# Minibinder mutations against small ribosomal subunit protein uS7

The target is small ribosomal subunit protein uS7 from Pseudomonadota.

Target sequence: MSRKSVFNKKSILPDIKFNSILVSKFINLVMISGKKTLAESIVYYALDVLSNNTNKSHLESLENVLNNVRPVIEVKSRKIGGSIYQIPIEVKLDRGNTLAIRWIISFAKKRNEKFNIKIKLSNELLDALNNKGLSIKKRNEIYKIANANKAFAHYRW

Starting binder sequence: DDEIDKELLNLFLAFQGQAIIEFRKNNPGVTDEKFKELMEFASLNADYVLEVFEKEGYDAALEAYMALLEVMIEALKSGEKTLREAFEEYKAQQ

A model of the two together, with the target as the first chain:
């Protein structure tokens, strides 16, 4: 059962420390088995590391990371000539933030470092801030593939 | 993980579909028959790329995707083969 079906946009409360819907979403996406206090400790630790590195507020620092990772394109089904095709469309900011956070969490877990998750999450955030790491590699692949397809689309045949 | 990688491959396949639509829009000489040939090639690509993903993983699937995009372009430039023939020739060499 998806926790997203339980926590629609109208029911999402700000987090207790920064009073931020964005941080609350981050905590919810980190949370496993309803262990919210553990998820909070993980996210708050990683945001402290990030903020100390940037010398900016936690929220500003997080937004800088998300600006680097956030996708601007996703797919939508569209019927053309009786067939169904997947069409790229512009991603709304809220959706883009959610995708970026999901990617950061997933790639943090995939890091080969022998550290607990809060340190691995911190490292992925720092790498993403500096346009490095697994999250940025995937974002760069999206741009590369999009550009290759644009070149074809404009090819004069 | 595998779910994110599959989502990305599906996005890339959607890029190809949209690019074919834009290609036709930018090239008035593209007939309905040629457009159907292009979309059938994209469908063959989708099946093959996802099969490679399941058998060999994301990096191999992405490599196959990029190679097949180039195969399509070369077949269009030369006009010597149908897109299906070009796809089958590529697949036979793998």
């Amino acid at each position: 059962m998806s926790r997203k079906s339980v926590f629609n946009k109208k029911s999402i409360l700000p987090d207790i420390k920064f009073n931020s819907i964005l941080v609350s979403k981050f905590i919810n996406l980190v949370m496993i088995s309803g262990k919210k206090t553990l998820a909070e400790s993980i996210v708050y630790y990683a945001l402290d590391v990030l903020s100390n590195n940037t010398n900016k507020s936690h929220l500003e620092s997080l937004e800088n990371v998300l600006n680097n990772v956030r996708p601007v394109i996703e797919v939508k089904s569209r019927k053309i000539g009786g067939s169904i095709y997947q069409i790229p469309i512009e991603v709304k900011l809220d959706r883009g933030n959610t995708l970026a956070i999901r990617w950061i969490i997933s790639f943090a877990k995939k890091r080969n470092e022998k550290f607990n998750i809060k340190i691995k999450l911190s490292n992925e955030l720092l790498d993403a801030l500096n346009n490095k790491g697994l999250s940025i590699k995937k974002r760069n692949e999206i741009y590369k593939i999009a550009n290759a397809n644009k070149a074809f689309a404009h090819y004069r045949w | 993980d595998d779910e994110i990688d599959k989502e990305l491959l599906n996005l890339f396949l959607a890029f190809q579909g949209q690019a074919i639509i834009e290609f036709r829009k930018n090239n008035p000489g593209v007939t309905d028959e040629k457009f159907k040939e292009l979309m059938e090639f994209a469908s063959l690509n989708a099946d093959y790329v996802l099969e490679v993903f399941e058998k060999e993983g994301y990096d191999a699937a992405l490599e196959a995707y990029m190679a097949l995009l180039e195969v399509m372009i070369e077949a269009l430039k030369s006009g010597e083969k149908t897109l299906r023939e070009a796809f089958e020739e590529y697949k036979a060499q793998q």

All structures and outcomes below are computed predictions, plausible but not checked by experiment.

## 1. F12L

F12L is predicted to be tolerated, and the starting binder remains the working design. In the binder's first helix, leucine keeps phenylalanine's contacts with target I142 and I145 and adds A146. Nearby, binder F15 trades target I142, I145 and N149 for Y143. This hydrophobic patch appears able to accommodate a branched aliphatic side chain.

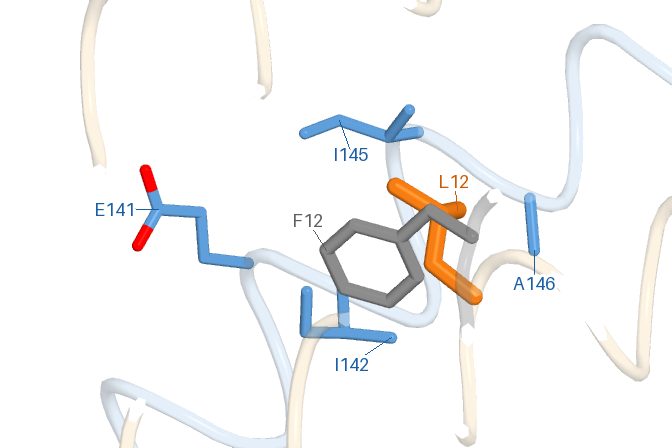
F12L beside target I142, I145 and A146, with the old side chain gray, the new one orange and target residues blue. These views use one predicted model apiece and draw its polar contacts as dashes; the text follows the consensus of the predictions, so the two can differ.

## 2. L11F/A19S

With L11F/A19S, both in helix 1, the modelled interaction gets weaker. Binder residue 11 leaves target I142 for P71, I73, E74, L99 and W103. Binder S19 keeps alanine's contacts with target N149 and F152 and adds a hydrogen bond to N149, while binder L62 loses target E141. The larger ring may fit less well, but the two mutations cannot be judged separately.

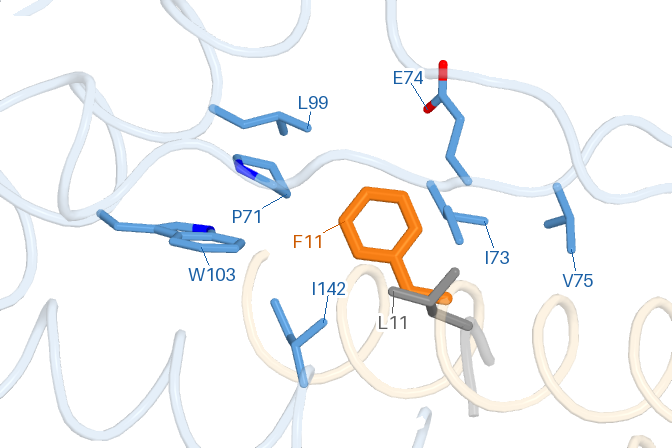
L11F with target P71, I73, E74, L99, W103 and I142.

## 3. I4L/F12I

I4L/F12I is predicted to be damaging. Early in helix 1, binder L4 still rests against target W103, but I12 holds only I145 and gives up I142. Binder Y58 shifts to target K138, losing its hydrogen bond to E141. Poorer coverage of this target helix may explain the result, although neither mutation is isolated.

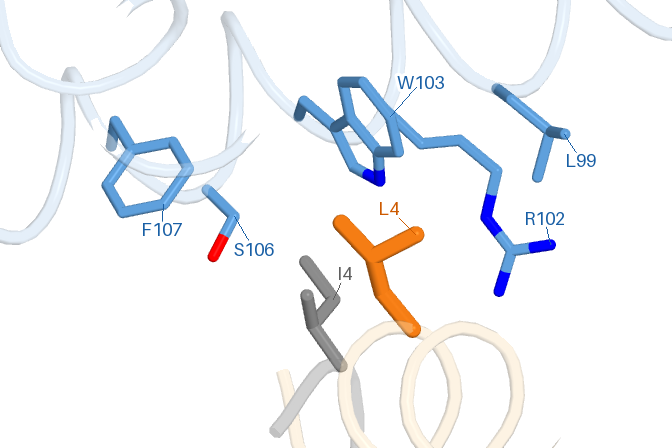
I4L near target R102, W103 and F107.

## 4. L69P/M72F

The modelled interaction weakens under L69P/M72F. These helix 3 positions originally touch target A148 and F152, respectively, and neither replacement makes a lasting contact. Binder N27 and V30 also let go of target W157. Proline lacks the amide hydrogen needed for helical hydrogen bonding and could distort helix 3, though M72F may contribute.

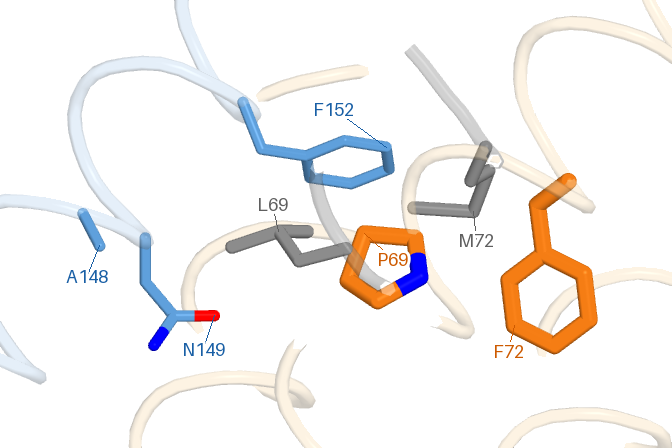
L69P/M72F with target A148, N149 and F152.

## 5. E7S/A14Y

The prediction for E7S/A14Y, both in helix 1, is damaging. Serine, short and uncharged, cannot keep the salt bridge from binder E7 to target R102. Binder Y14 lies against target V75 and P88, which alanine only grazes, and binder L62 loses target E141. The new packing may fail to repay the lost charge pair, or the tyrosine may itself be unfavorable.

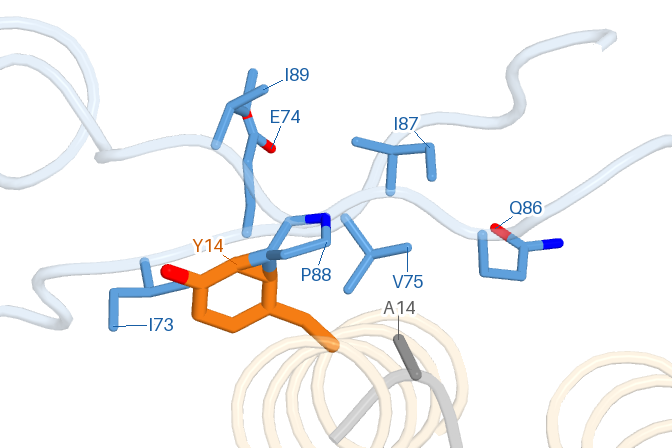
A14Y beside target V75, P88 and their neighbors.

## 6. I4F/L76W

I4F/L76W makes the modelled interaction much weaker, and no reliable binding arrangement emerges. In the working design, binder I4 meets target W103, while L76 in helix 3 touches target F152 and forms a backbone hydrogen bond to W157. Either larger ring could crowd its end of the interface, but there are no new contacts to confirm this.

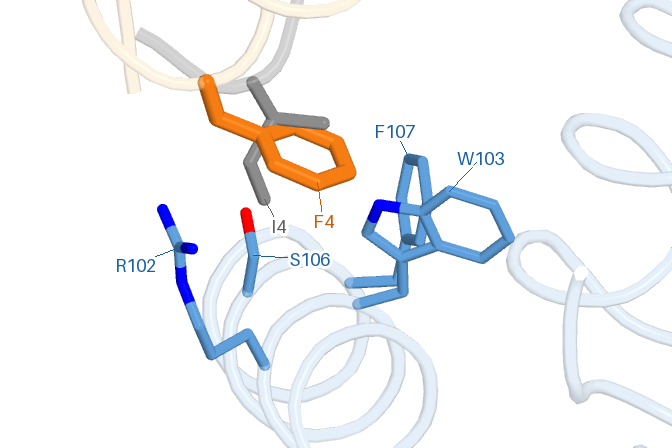
I4F with target R102, W103, S106 and F107.

## 7. F15E

F15E is predicted to be severely damaging, leaving the binder's placement uncertain. Binder F15 sits midway along helix 1, among target I73, I142, I145, A146 and N149. A carboxylate in this largely nonpolar pocket would shed water without finding an opposite charge, which probably accounts for the loss.

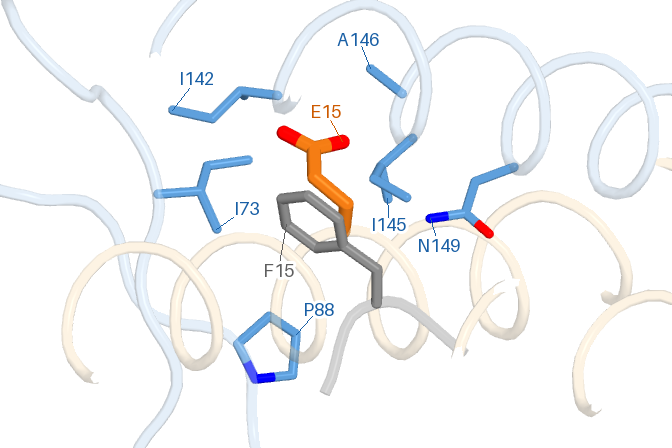
F15E among target I73, P88, I142, I145, A146 and N149.

## 8. G17H

G17H is predicted to be advantageous and is carried into the working design. Glycine at this helix 1 position has no persistent target contact, whereas histidine lies against target Y85 and hydrogen bonds to the backbone of Q86. Binder I4, A14 and Y58 also gain target F107, I87 and K138, respectively. The benefit may come from engaging the target strand, from replacing a flexible glycine within a helix, or from both.

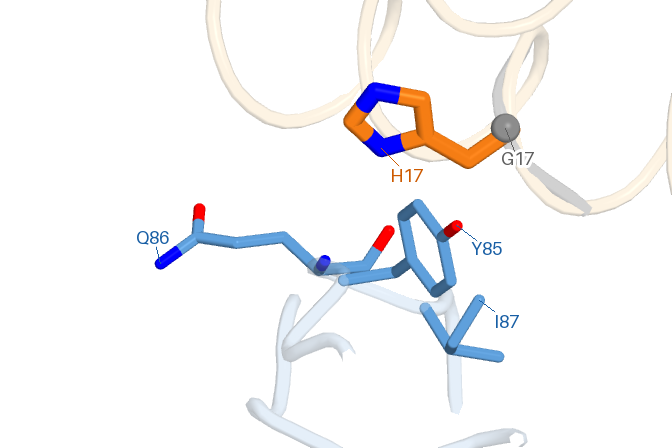
G17H next to target Y85, Q86 and I87.

## 9. F15I/L69F

With F15I/L69F the modelled interaction gets stronger, and both mutations join G17H in the working design. Binder I15 retains target P88, I145 and N149 while releasing I73, I142 and A146. In helix 3, binder F69 keeps leucine's contact with target A148 and extends to N149 and F152. A smaller side chain on one helix and a larger one on the other may fit the target better together, but the gain cannot be assigned to either alone.

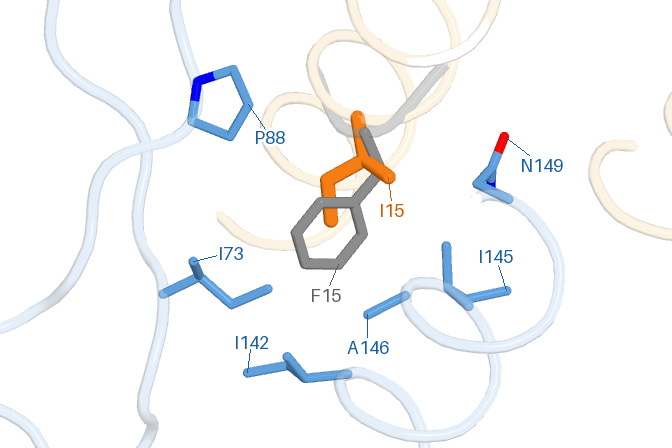
F15I among target I73, P88, I142, I145, A146 and N149.

## 10. E40D/S43D

E40D/S43D leaves the modelled interaction essentially unchanged and is not retained. Both positions lie in binder helix 2 and have no sustained contact with the target before or after mutation. The added negative charge apparently finds no partner there.

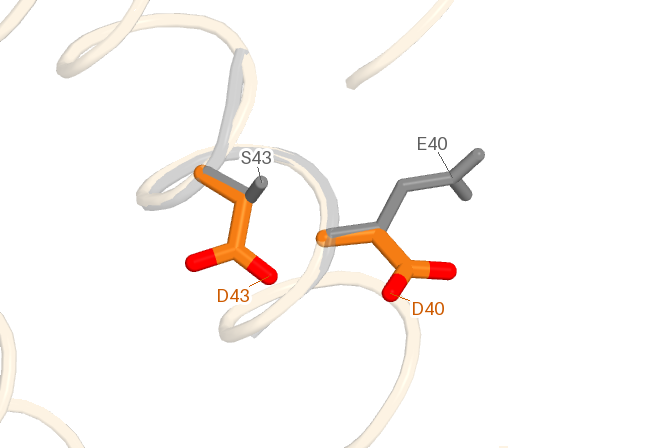
E40D/S43D, with no target residue near enough to be drawn.

## 11. L11V

On its own, L11V is predicted to be damaging. In the working design, binder L11 spans target I73, E74, V75, P88 and I142, whereas valine touches P71 and W103 in a shifted pose. Binder E3 gains a salt bridge to target R102, but binder L8, F12 and Q18 lose target I142, E141 and P88, respectively. Together with the L11F design, this suggests that leucine's particular size and shape help seat helix 1.

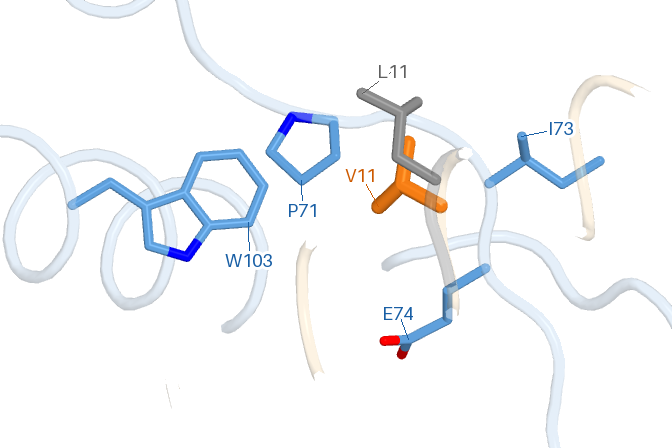
L11V with target P71, I73, E74 and W103, the old binder being laid onto the new pose.

## 12. F23H

The model treats F23H as tolerated, and the working design keeps phenylalanine. Late in helix 1, histidine preserves the packing against target F152 and W157 and adds a hydrogen bond to the F152 backbone. Binder L76 meanwhile loses its backbone hydrogen bond to target W157. A more polar ring seems adequate here, with the gain and loss perhaps cancelling.

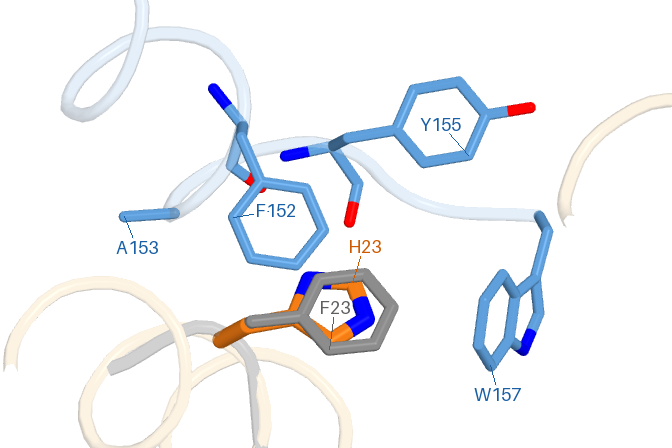
F23H beside target F152, A153, Y155 and W157.

## 13. L11V/K77Y

The modelled interaction becomes far weaker with L11V/K77Y, and the complex has no dependable pose. The mutations replace binder L11, which touches the target's strands and I142, and binder K77, which lies along target Y155 from helix 3. L11V alone is less harmful, so K77Y probably adds to the damage, at least in this combination. The contacts do not reveal how.

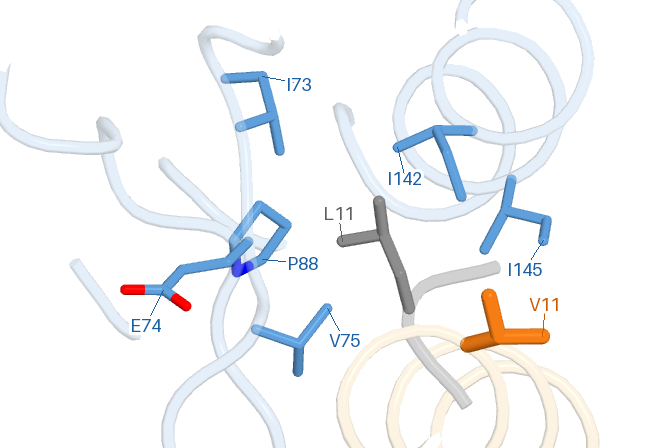
L11V with target I73, E74, V75, P88, I142 and I145.

## 14. D5E/E70Q

D5E/E70Q is predicted to be neutral, so the working design is unchanged. In helix 1, the longer glutamate keeps aspartate's salt bridge to target K138, packs against that lysine and forms another bridge to K110. Binder residue 70 in helix 3 makes no regular target contact in either form. The extra bridge brings no evident gain, perhaps because water competes for surface charges.

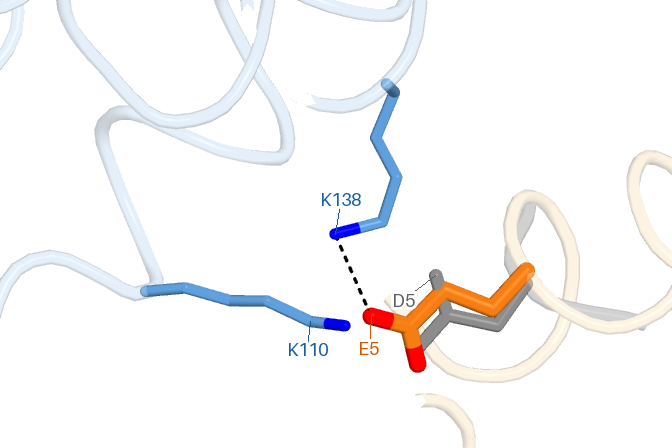
D5E with target K110 and K138.

## 15. F12M

Replacing binder F12 with methionine (F12M) weakens the modelled interaction. M12 keeps target I142 and I145 but loses E141. Binder I15 gains target A146, while binder D59 loses its salt bridge to target K137. Since leucine is tolerated in the starting binder, the missing ring is an incomplete explanation; methionine's slimmer, more flexible chain may brace this patch less well.

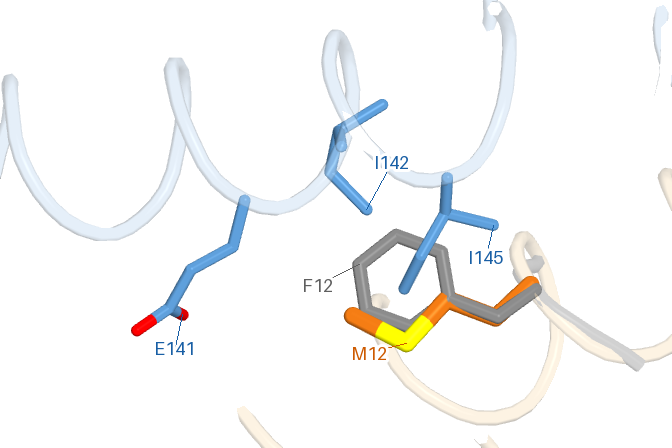
F12M against target E141, I142 and I145.

## 16. F69P

F69P is predicted to be highly damaging, and the model cannot place the binder with any certainty. The mutation removes the ring that covers target A148, N149 and F152 and puts proline into binder helix 3. As with L69P/M72F, lost packing and helix distortion are both plausible causes.

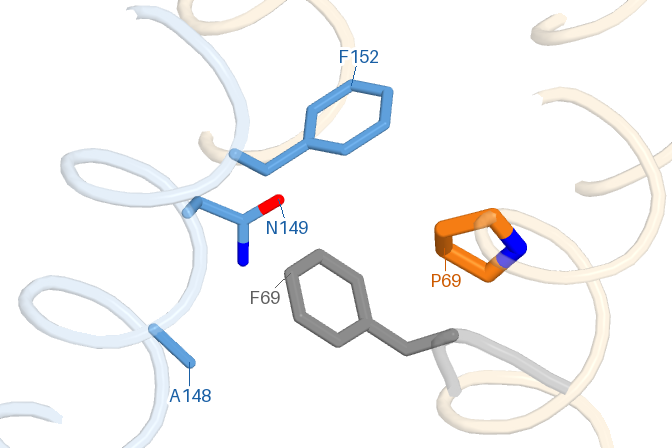
F69P near target A148, N149 and F152.

## The best design and what the target favors

The best design is design 9, which carries F15I/G17H/L69F. Its modelled interaction is much stronger than that of the starting binder, and its interface is predicted with confidence.

Final binder sequence: DDEIDKELLNLFLAIQHQAIIEFRKNNPGVTDEKFKELMEFASLNADYVLEVFEKEGYDAALEAYMALFEVMIEALKSGEKTLREAFEEYKAQQ

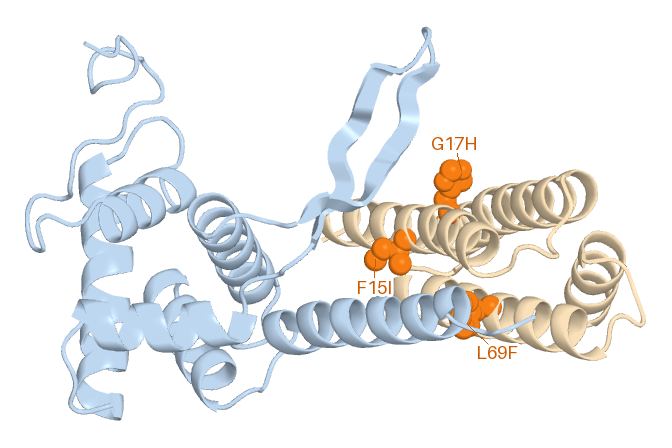
The whole final complex, with the target pale blue, the binder pale orange and the side chains that differ from the start as orange spheres.

The predictions favor a hydrophobic face on binder helix 1, where L8, L11, F12 and I15 together cover target W103, I73, P88, I142 and I145. Leucine is preferred at binder position 11, phenylalanine or leucine at 12, and a nonpolar side chain at 15, with isoleucine performing best when paired with F69. Histidine is favored over glycine at binder position 17, although its contacts with target Y85 and Q86 do not persist in the final model.

Toward the target's C terminus, the models favor packing around F152 and W157, supplied by binder F23, F69, M72 and L76 among others. Position 23 accepts either phenylalanine or histidine. Acidic binder residues at 5, 7 and 59 pair with target K138, R102 and K137, respectively, but the designs that add charge in helix 2 or a salt bridge at position 5 show no predicted benefit.

The predictions argue against glutamate at binder position 15, proline at 69, valine at 11 and methionine at 12. Large aromatic replacements at binder positions 4, 11, 14, 72, 76 and 77 also call for caution, though each appears only alongside another mutation.